The target was the protein component of ribonuclease P from Ignavibacteria, or possibly one domain of it: MLVLKSFGLSKSERIKKKNEISRLFNSGKRIYSNSRKLKAIFCFGEYDSGTIKIVTAVHKKAGNAVWRNRVKRLLRVSYRLNKKILTDIVKEKTLLIMISPNSINKKNKPKLNLDYVQLDVIELLEKIKKQILIENENGGKN

The starting binder was an antibody Fv: VH: QVQLVQSGAEVKKPGSSVKVSCKASGYIFDDYNLHWVRQAPGQGLEWIGYINPHDGSAEYNQKFKDKATITADESTNTAYMELSSLRSEDTAVYYCARLSGPSDYWGQGTLVTVSS VL: DIQMTQSPSTLSASVGDRVTITCSASSSSKLFHWYQQKPGKAPKLLIYTASNLASGVPARFSGSGSGTEFTLTISSLQPDDFATYYCHQSYGGRVTFGQGTKVEVK

Predicted structure:
């Protein structure tokens, strides 16, 4: 319990506003983990704060509420444990990220744990980092 | 804080079996695979296998599939590894570990000595 | 399973030396780490995901590589760095360790 409180995401790290979610869907870049178990959408927000905000989204058809809530929790924990991949390079603009299951659902993976998803989360974060660094070299045109 | 506490050293005769325990605390036990790794005196690290406590499934290094049995008890947050048909070359320190990075946690190790 | 070949097996060095340890995987590694182990102690994570420095690890340690070839570098060896180093990879939850590199006093 005590350890879990130290790993919680702050309010400033969570996407809550409809316009931020809209921006992700309208302007976000879509990427997949190598196994395609997971996917992410990311973009920069309008506000220059240098924070990273995330949301985890699991479609209702992917599983029942218990399964979906467990997946959301495991994805948030996986991000929290690995967010240093991105925090060292995000300095000026807010980075918005949505992380979701892609090919996995309750039917094909009814019981999963962190280790099943963590590599895929790391891969998504590394791909986002690579894309950001490429854009910074090119003058941040997009 | 995450802790993995293993059972004490064992001295065993060839042909017998041993069961090593690993009690976890400070995290949600069924969220992570728990691995077993051995190290014979003066030798490198060998991966034995892991347990997924959430579904009870285990995976093994092929070398150990007929030697080791890994189980877990969610009610006590404890994993077990049983070694059967012990031989002198099974003398080693046996570790349990949570190898999920970027922070790994290892038990203190359990010395199993197999001698007549 | 992916096989890991670590080189060299033993390395004699002096304080202040630049030390390089390499690890080759039989196929492209998905998750790659470096560990340090001192006698009588459990291994300690140094580098995760090929190049990320673990918390509390001195900046003289660095990791590089991708695909099948990985390198651990100690830029200026210190007395505390005489130890055995292991590469580690996982694929589908299954783990392989390299055979280890012992770094000894010259």
């Amino acid at each position: 319990m005590l350890v879990l409180k130290s790993f919680g995401l702050s309010k400033s790290e969570r996407i809550k506003k409809k316009n931020e979610i809209s921006r992700l869907f309208n302007s976000g870049k879509r990427i997949y983990s190598n196994s395609r178990k997971l996917k992410a959408i990311f973009c920069f927000g309008e506000y220059d704060s240098g924070t990273i905000k995330i949301v985890t989204a699991v479609h209702k058809k992917a599983g029942n509420a218990v399964w979906r809530n467990r997946v959301k929790r495991l994805l948030r924990v996986s991000y929290r444990l690995n967010k240093k991949i991105l925090t060292d390079i995000v300095k000026e603009k807010t980075l918005l990220i949505m992380i979701s299951p892609n090919s996995i659902n309750k039917k094909n993976k009814p019981k999963l744990n962190l280790d099943y998803v963590q590599l895929d989360v790391i891969e998504l974060l590394e791909k986002i980092k690579k894309q950001i660094l490429i854009e910074n070299e090119n003058g941040g045109k997009n | 804080q995450v802790q993995l506490v293993q059972s004490g050293a064992e001295v065993k005769k060839p042909g017998s079996s041993v069961k090593v325990s690993c009690k976890a605390s400070g995290y949600i036990f069924d969220d992570y695979n728990l691995h077993w790794v051995r190290q014979a005196p003066g030798q490198g690290l060998e991966w034995i296998g892991y347990i997924n406590p959430h579904d009870g499934s285990a995976e093994y290094n092929q070398k150990f599939k007929d030697k080791a049995t890994i189980t877990a008890d969610e009610s006590t947050n404890t994993a077990y590894m049983e070694l059967s048909s012990l031989r002198s070359e099974d003398t080693a320190v046996y570790y349990c570990a949570r190898l999920s990075g970027p922070s790994d946690y290892w038990g203190q190790g359990t010395l199993v000595t197999v001698s007549s | 399973d992916i096989q890991m070949t670590q080189s060299p097996s033993t390395l004699s060095a002096s304080v202040g030396d630049r030390v390089t340890i390499t690890c080759s995987a039989s196929s492209s590694s998905k998750l790659f780490h470096w560990y340090q182990q001192k006698p009588g102690k459990a291994p300690k994570l140094l580098i995760y995901t090929a190049s990320n420095l673990a918390s509390g690890v001195p900046a003289r340690f660095s990791g590089s590589g991708s695909g099948t070839e990985f390198t651990l570098t100690i830029s200026s060896l210190q007395p505390d760095d005489f130890a055995t180093y292991y590469c580690h990879q996982s694929y589908g939850g299954r783990v392989t360790f390299g055979q280890g590199t012992k770094v000894e006093v010259k």

The site combined helical residues, among them Arg70, Arg73, Leu81, Leu114, Asp115 and Leu119, with a loop running from Pro110 to Asn113. It offered positive charge, polar groups and hydrophobic patches. Antibody residues carry H: for the heavy chain or L: for the light, numbered sequentially along each, and target residues have no prefix.

The structures were all computed, as was every verdict on whether a substitution strengthened binding, weakened it or left it alone; nothing was measured. Each mutant was built on and compared with the best design so far, the template.

The first mutant, H:His54→Asn, had far lower predicted affinity. In CDR-H2, the histidine had rested against Arg70, Lys111 and Leu112. With asparagine, the antibody could not be placed reliably on the target. Perhaps the small amide was a poor substitute for the ring's broad, flat surface.

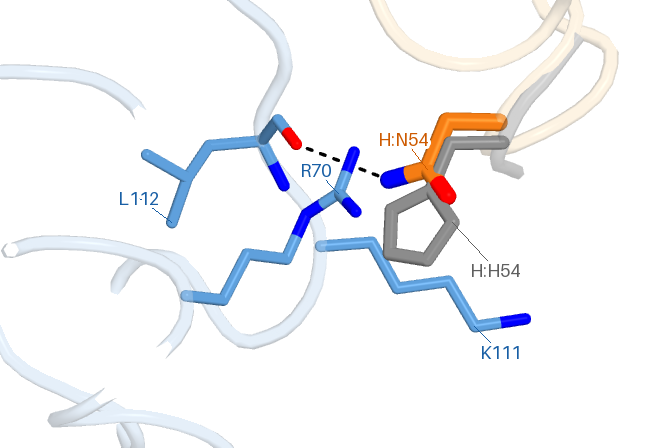
H:His54→Asn is shown with Arg70, Lys111 and Leu112, with the old side chain in gray, the new one in orange and target residues in blue. Only one of the repeated predictions is pictured each time, with dashes for its possible hydrogen bonds; the description keeps to bonds found in a majority of the models.

With H:Tyr32→Glu, in CDR-H1, predicted affinity was also much lower. The tyrosine had packed against Leu114, whereas the mutant yielded no dependable model of the complex. A carboxylate is costly to strip of water, and it probably made a poor neighbor for that leucine.

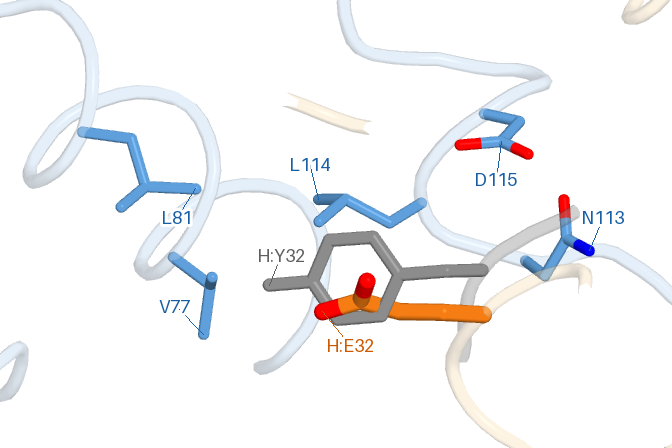
H:Tyr32→Glu is shown among Val77, Leu81, Asn113, Leu114 and Asp115.

L:Asn52→Tyr gave far higher predicted affinity. From CDR-L2, the asparagine had only grazed Glu126. Tyrosine lay against Lys84 and Ile85 and formed a hydrogen bond with Lys129. It seemed to suit this mixed surface because its ring could cover isoleucine and the hydrocarbon stem of lysine while its hydroxyl remained available to polar partners. This mutant became the template.

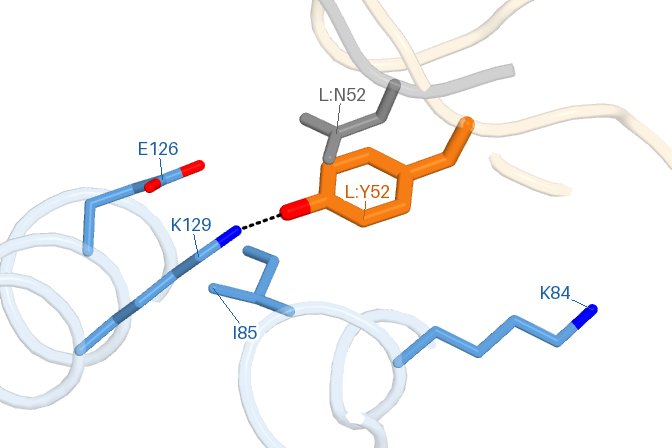
L:Asn52→Tyr appears with Lys84, Ile85, Glu126 and Lys129.

Predicted affinity was lower for H:Asp55→Asn. Both side chains packed against Lys111 from CDR-H2, so the contacts did not account for the drop. The substitution kept the shape but removed a negative charge, which suggested that attraction to the lysine had helped even without a defined salt bridge.

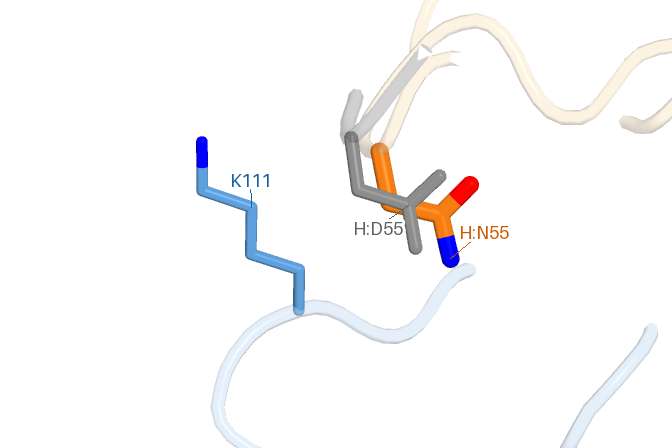
H:Asp55→Asn is drawn beside Lys111.

L:Leu53→Gln left predicted affinity about the same. The CDR-L2 leucine had brushed Lys84, and the glutamine made a hydrogen bond to it through the backbone. Such a bond needs no particular side chain, which may be why it brought no advantage. The template kept leucine.

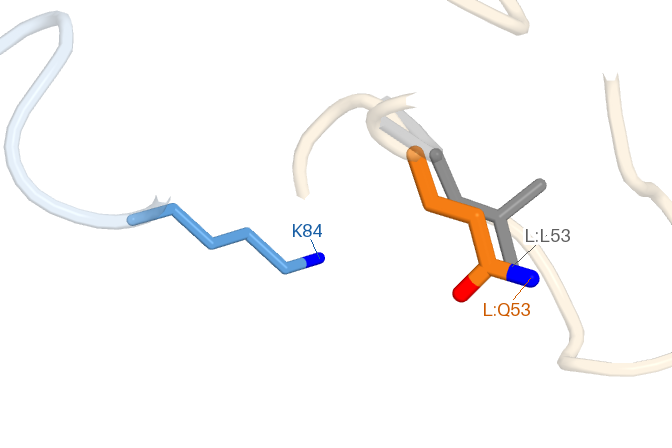
L:Leu53→Gln is seen next to Lys84.

For H:Gly26→Leu, predicted affinity was essentially unchanged. Neither residue at this CDR-H1 position made lasting contact with the target, so the added hydrophobic bulk apparently had nothing to pack against. Glycine stayed.

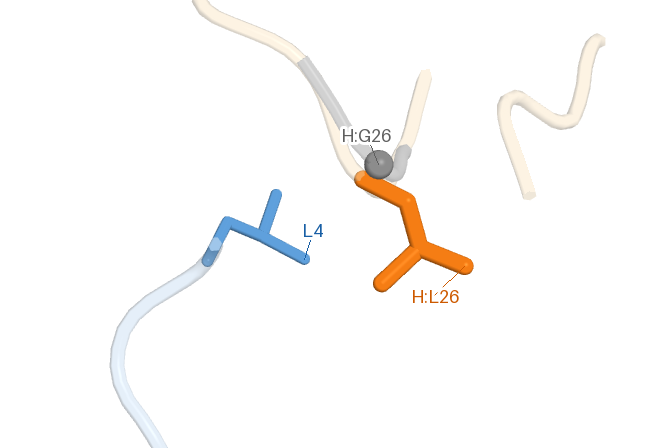
H:Gly26→Leu is shown with the target's Leu4.

The next mutant combined H:Asn33→Tyr with L:Ser29→Ala, and its predicted affinity was lower. In CDR-H1, H:Asn33 had hydrogen-bonded to Asn113, packed against Asp115 and bonded to that aspartate through its backbone. Tyrosine kept the backbone bond and touched both residues, but lost the hydrogen bond to Asn113. The CDR-L1 position had no stable contact before or after. The lost bond was a plausible cause, although this pair alone could not separate the two substitutions.

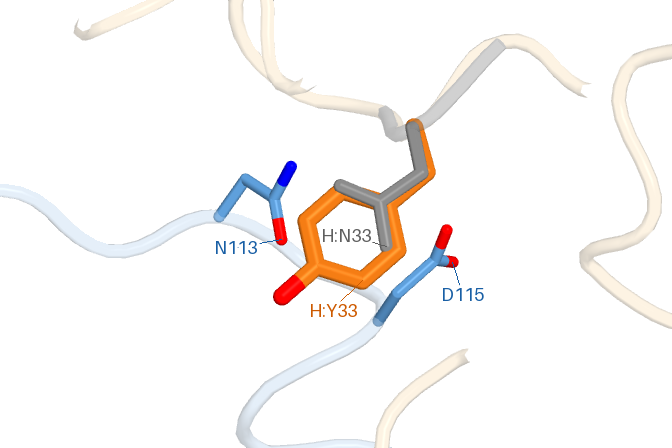
H:Asn33→Tyr, from the double mutant, appears with Asn113 and Asp115.

H:Tyr32→Phe made little difference to predicted affinity. Phenylalanine packed against Leu114 as tyrosine had. Set beside the glutamate result, this suggested that the position needed a hydrophobic ring and could spare the hydroxyl. The template retained tyrosine.

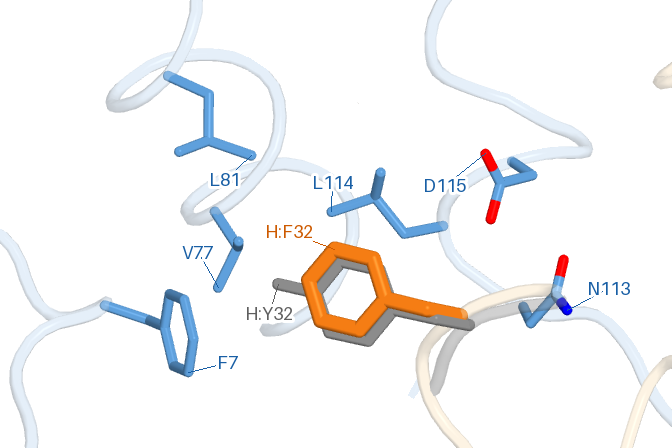
H:Tyr32→Phe is drawn with Phe7, Val77, Leu81, Asn113, Leu114 and Asp115.

Made on its own, H:Asn33→Tyr gave far lower predicted affinity. The asparagine's bonds to Asn113 and Asp115 gave way to a complex too uncertain to interpret. Tyrosine was thus enough to cause a loss, probably because a bulky ring could not reproduce the compact amide's hydrogen bonding. Why the double mutant had suffered less was unclear.

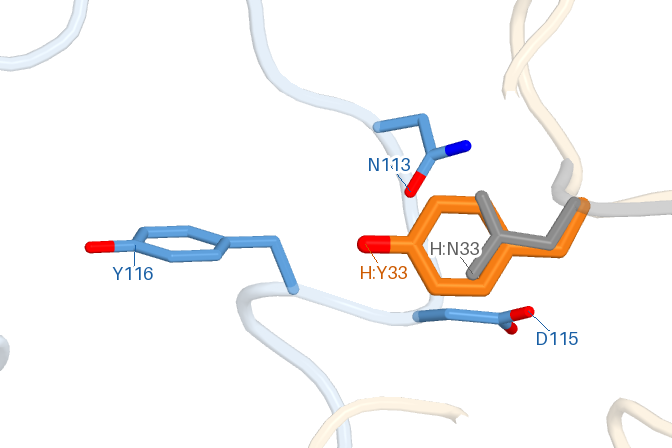
H:Asn33→Tyr is shown near Asn113, Asp115 and Tyr116.

Predicted affinity was much lower with H:Pro102→Arg, in CDR-H3. Arginine still packed against Leu81, as proline had, but contacts changed elsewhere. H:Ser100 lost its hydrogen bond to Asp115, while H:Asn33 gained one to that residue and H:Ile28 came to rest against Arg73. The new contacts evidently did not compensate. Proline may have held the loop in shape, and a long, positively charged side chain was an unlikely match for leucine.

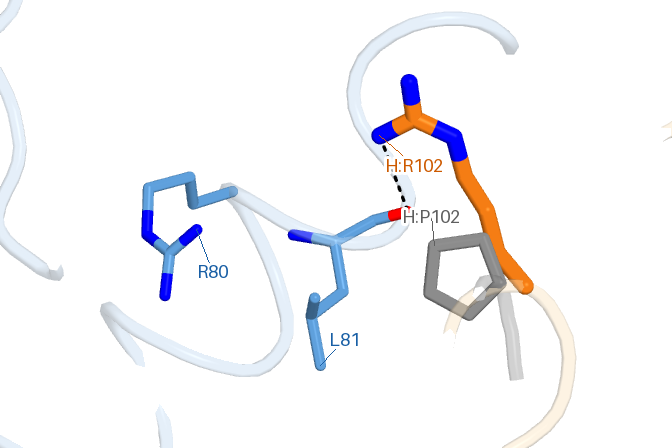
H:Pro102→Arg is pictured with Arg80 and Leu81.

After L:Tyr91→Leu, predicted affinity stayed roughly level. The CDR-L3 tyrosine had packed against Leu119, and leucine made no persistent contact. That packing therefore seemed to contribute little, perhaps because L:Leu31 also covered Leu119. The substitution was not adopted.

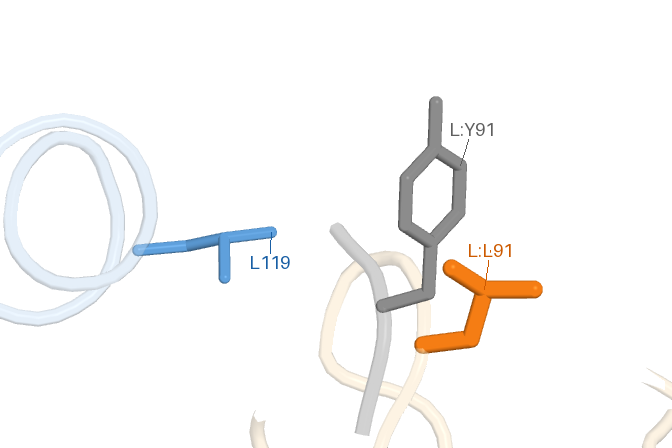
L:Tyr91→Leu is shown beside Leu119.

H:Asp30→Thr yielded higher predicted affinity. Both residues hydrogen-bonded to Arg70 through the CDR-H1 backbone, so the contacts left the gain unexplained. The aspartate had formed no salt bridge, and its charge was apparently dispensable despite the nearby arginine. Threonine was carried into the new template.

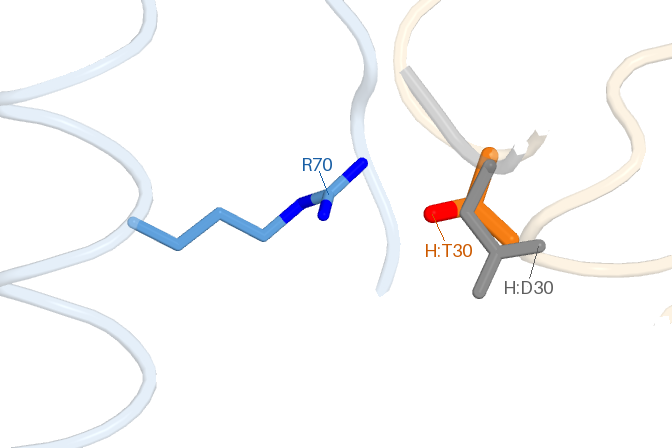
H:Asp30→Thr appears with Arg70.

The mutant H:His54→Glu had lower predicted affinity. In this template the histidine packed against Arg70 and Lys111, and glutamate traded that packing for a salt bridge to Arg70. Charge pairing may have softened the loss, but both replacements tried here suggested that the ring's fit was hard to replace.

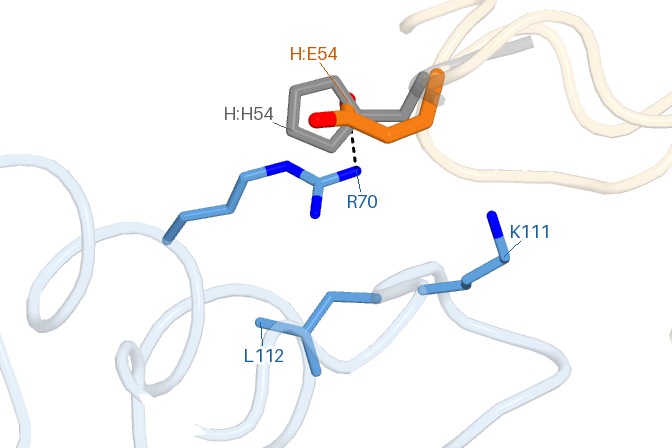
H:His54→Glu is drawn with Arg70, Lys111 and Leu112.

When H:Arg98→Tyr was paired with L:Leu31→Gly, predicted affinity was lower. The arginine, at the base of CDR-H3, had made no sustained contact with the target, and tyrosine only skimmed Leu114, Asp115 and Gln118. In CDR-L1, glycine gave up most of the leucine's packing against Leu119. The antibody also shifted on the target. Lost hydrophobic contact or altered support for CDR-H3 could have been responsible, and neither substitution was tested alone.

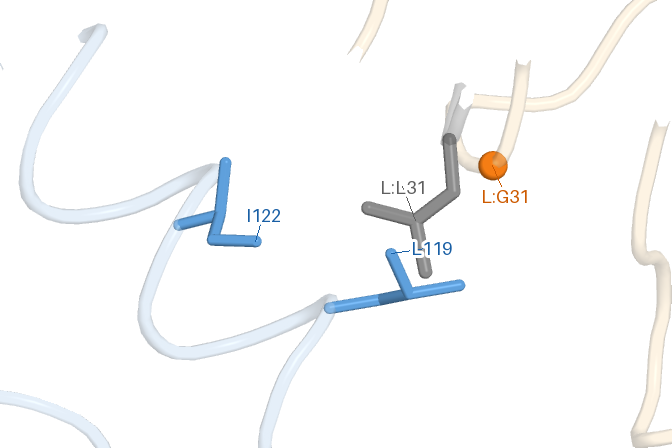
L:Leu31→Gly, from the double mutant, is shown with Leu119 and Ile122.

Together, H:Ser57→Asn and H:Ser103→Ala gave higher predicted affinity. Neither position, in CDR-H2 and CDR-H3 respectively, touched the target consistently before or after. An indirect effect on loop shape was possible, but the contacts offered no explanation, and neither substitution could be credited individually. Both were kept.

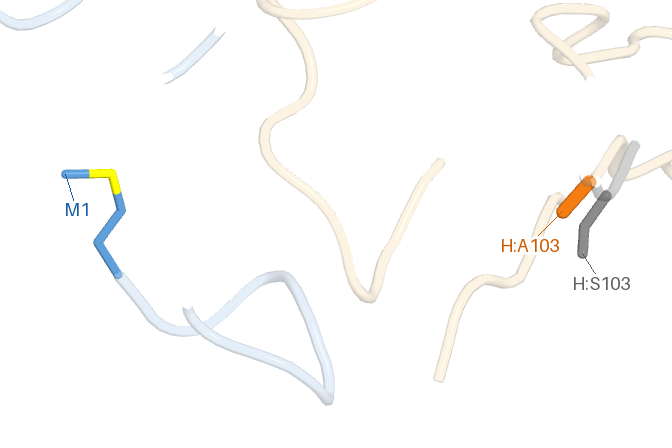
H:Ser103→Ala, from the double mutant, appears with the target's Met1.

That mutant was the best design overall, carrying L:Asn52→Tyr, H:Asp30→Thr, H:Ser57→Asn and H:Ser103→Ala: VH: QVQLVQSGAEVKKPGSSVKVSCKASGYIFTDYNLHWVRQAPGQGLEWIGYINPHDGNAEYNQKFKDKATITADESTNTAYMELSSLRSEDTAVYYCARLSGPADYWGQGTLVTVSS VL: DIQMTQSPSTLSASVGDRVTITCSASSSSKLFHWYQQKPGKAPKLLIYTASYLASGVPARFSGSGSGTEFTLTISSLQPDDFATYYCHQSYGGRVTFGQGTKVEVK

Its predicted affinity was far higher than that of the starting antibody, and its interface was modelled with confidence. In that model L:Tyr52 hydrogen-bonded to Glu126 as well as Lys129, and L:Leu53 made the backbone bond to Lys84, confirming that glutamine was not needed for it.

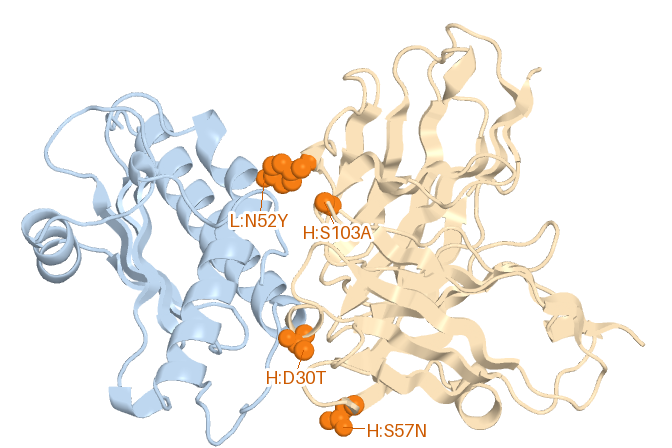
The whole final complex is shown with the target in pale blue, the binder in pale orange and the side chains that differ from the start as orange spheres.

So what did this target want from a binder? The predictions favored an aromatic ring at H:32 against Leu114, a compact hydrogen-bonding amide at H:33 by Asn113 and Asp115, histidine at H:54 against Arg70 and Lys111, a negative charge at H:55 and proline at H:102 against Leu81. Around these, H:Asp31 formed salt bridges with Arg70 and Arg73, H:Asn52 bonded to Asn113 and the Lys111 backbone, and H:Ser100 bonded to Asp115 and Gln118, although none of the three was varied.

The largest predicted gain came from tyrosine at L:52, which turned a glancing contact into packing and hydrogen bonding around Lys84, Ile85 and Lys129. Threonine at H:30 and the pairing of H:Asn57 with H:Ala103 were also favored, for less evident reasons, while H:26, L:53 and L:91 tolerated the substitutions tried. The predictions argued against putting charged side chains at H:32 or H:102, where they faced leucines, against a bulky ring at H:33, and against giving up the histidine's packing at H:54, even for a salt bridge.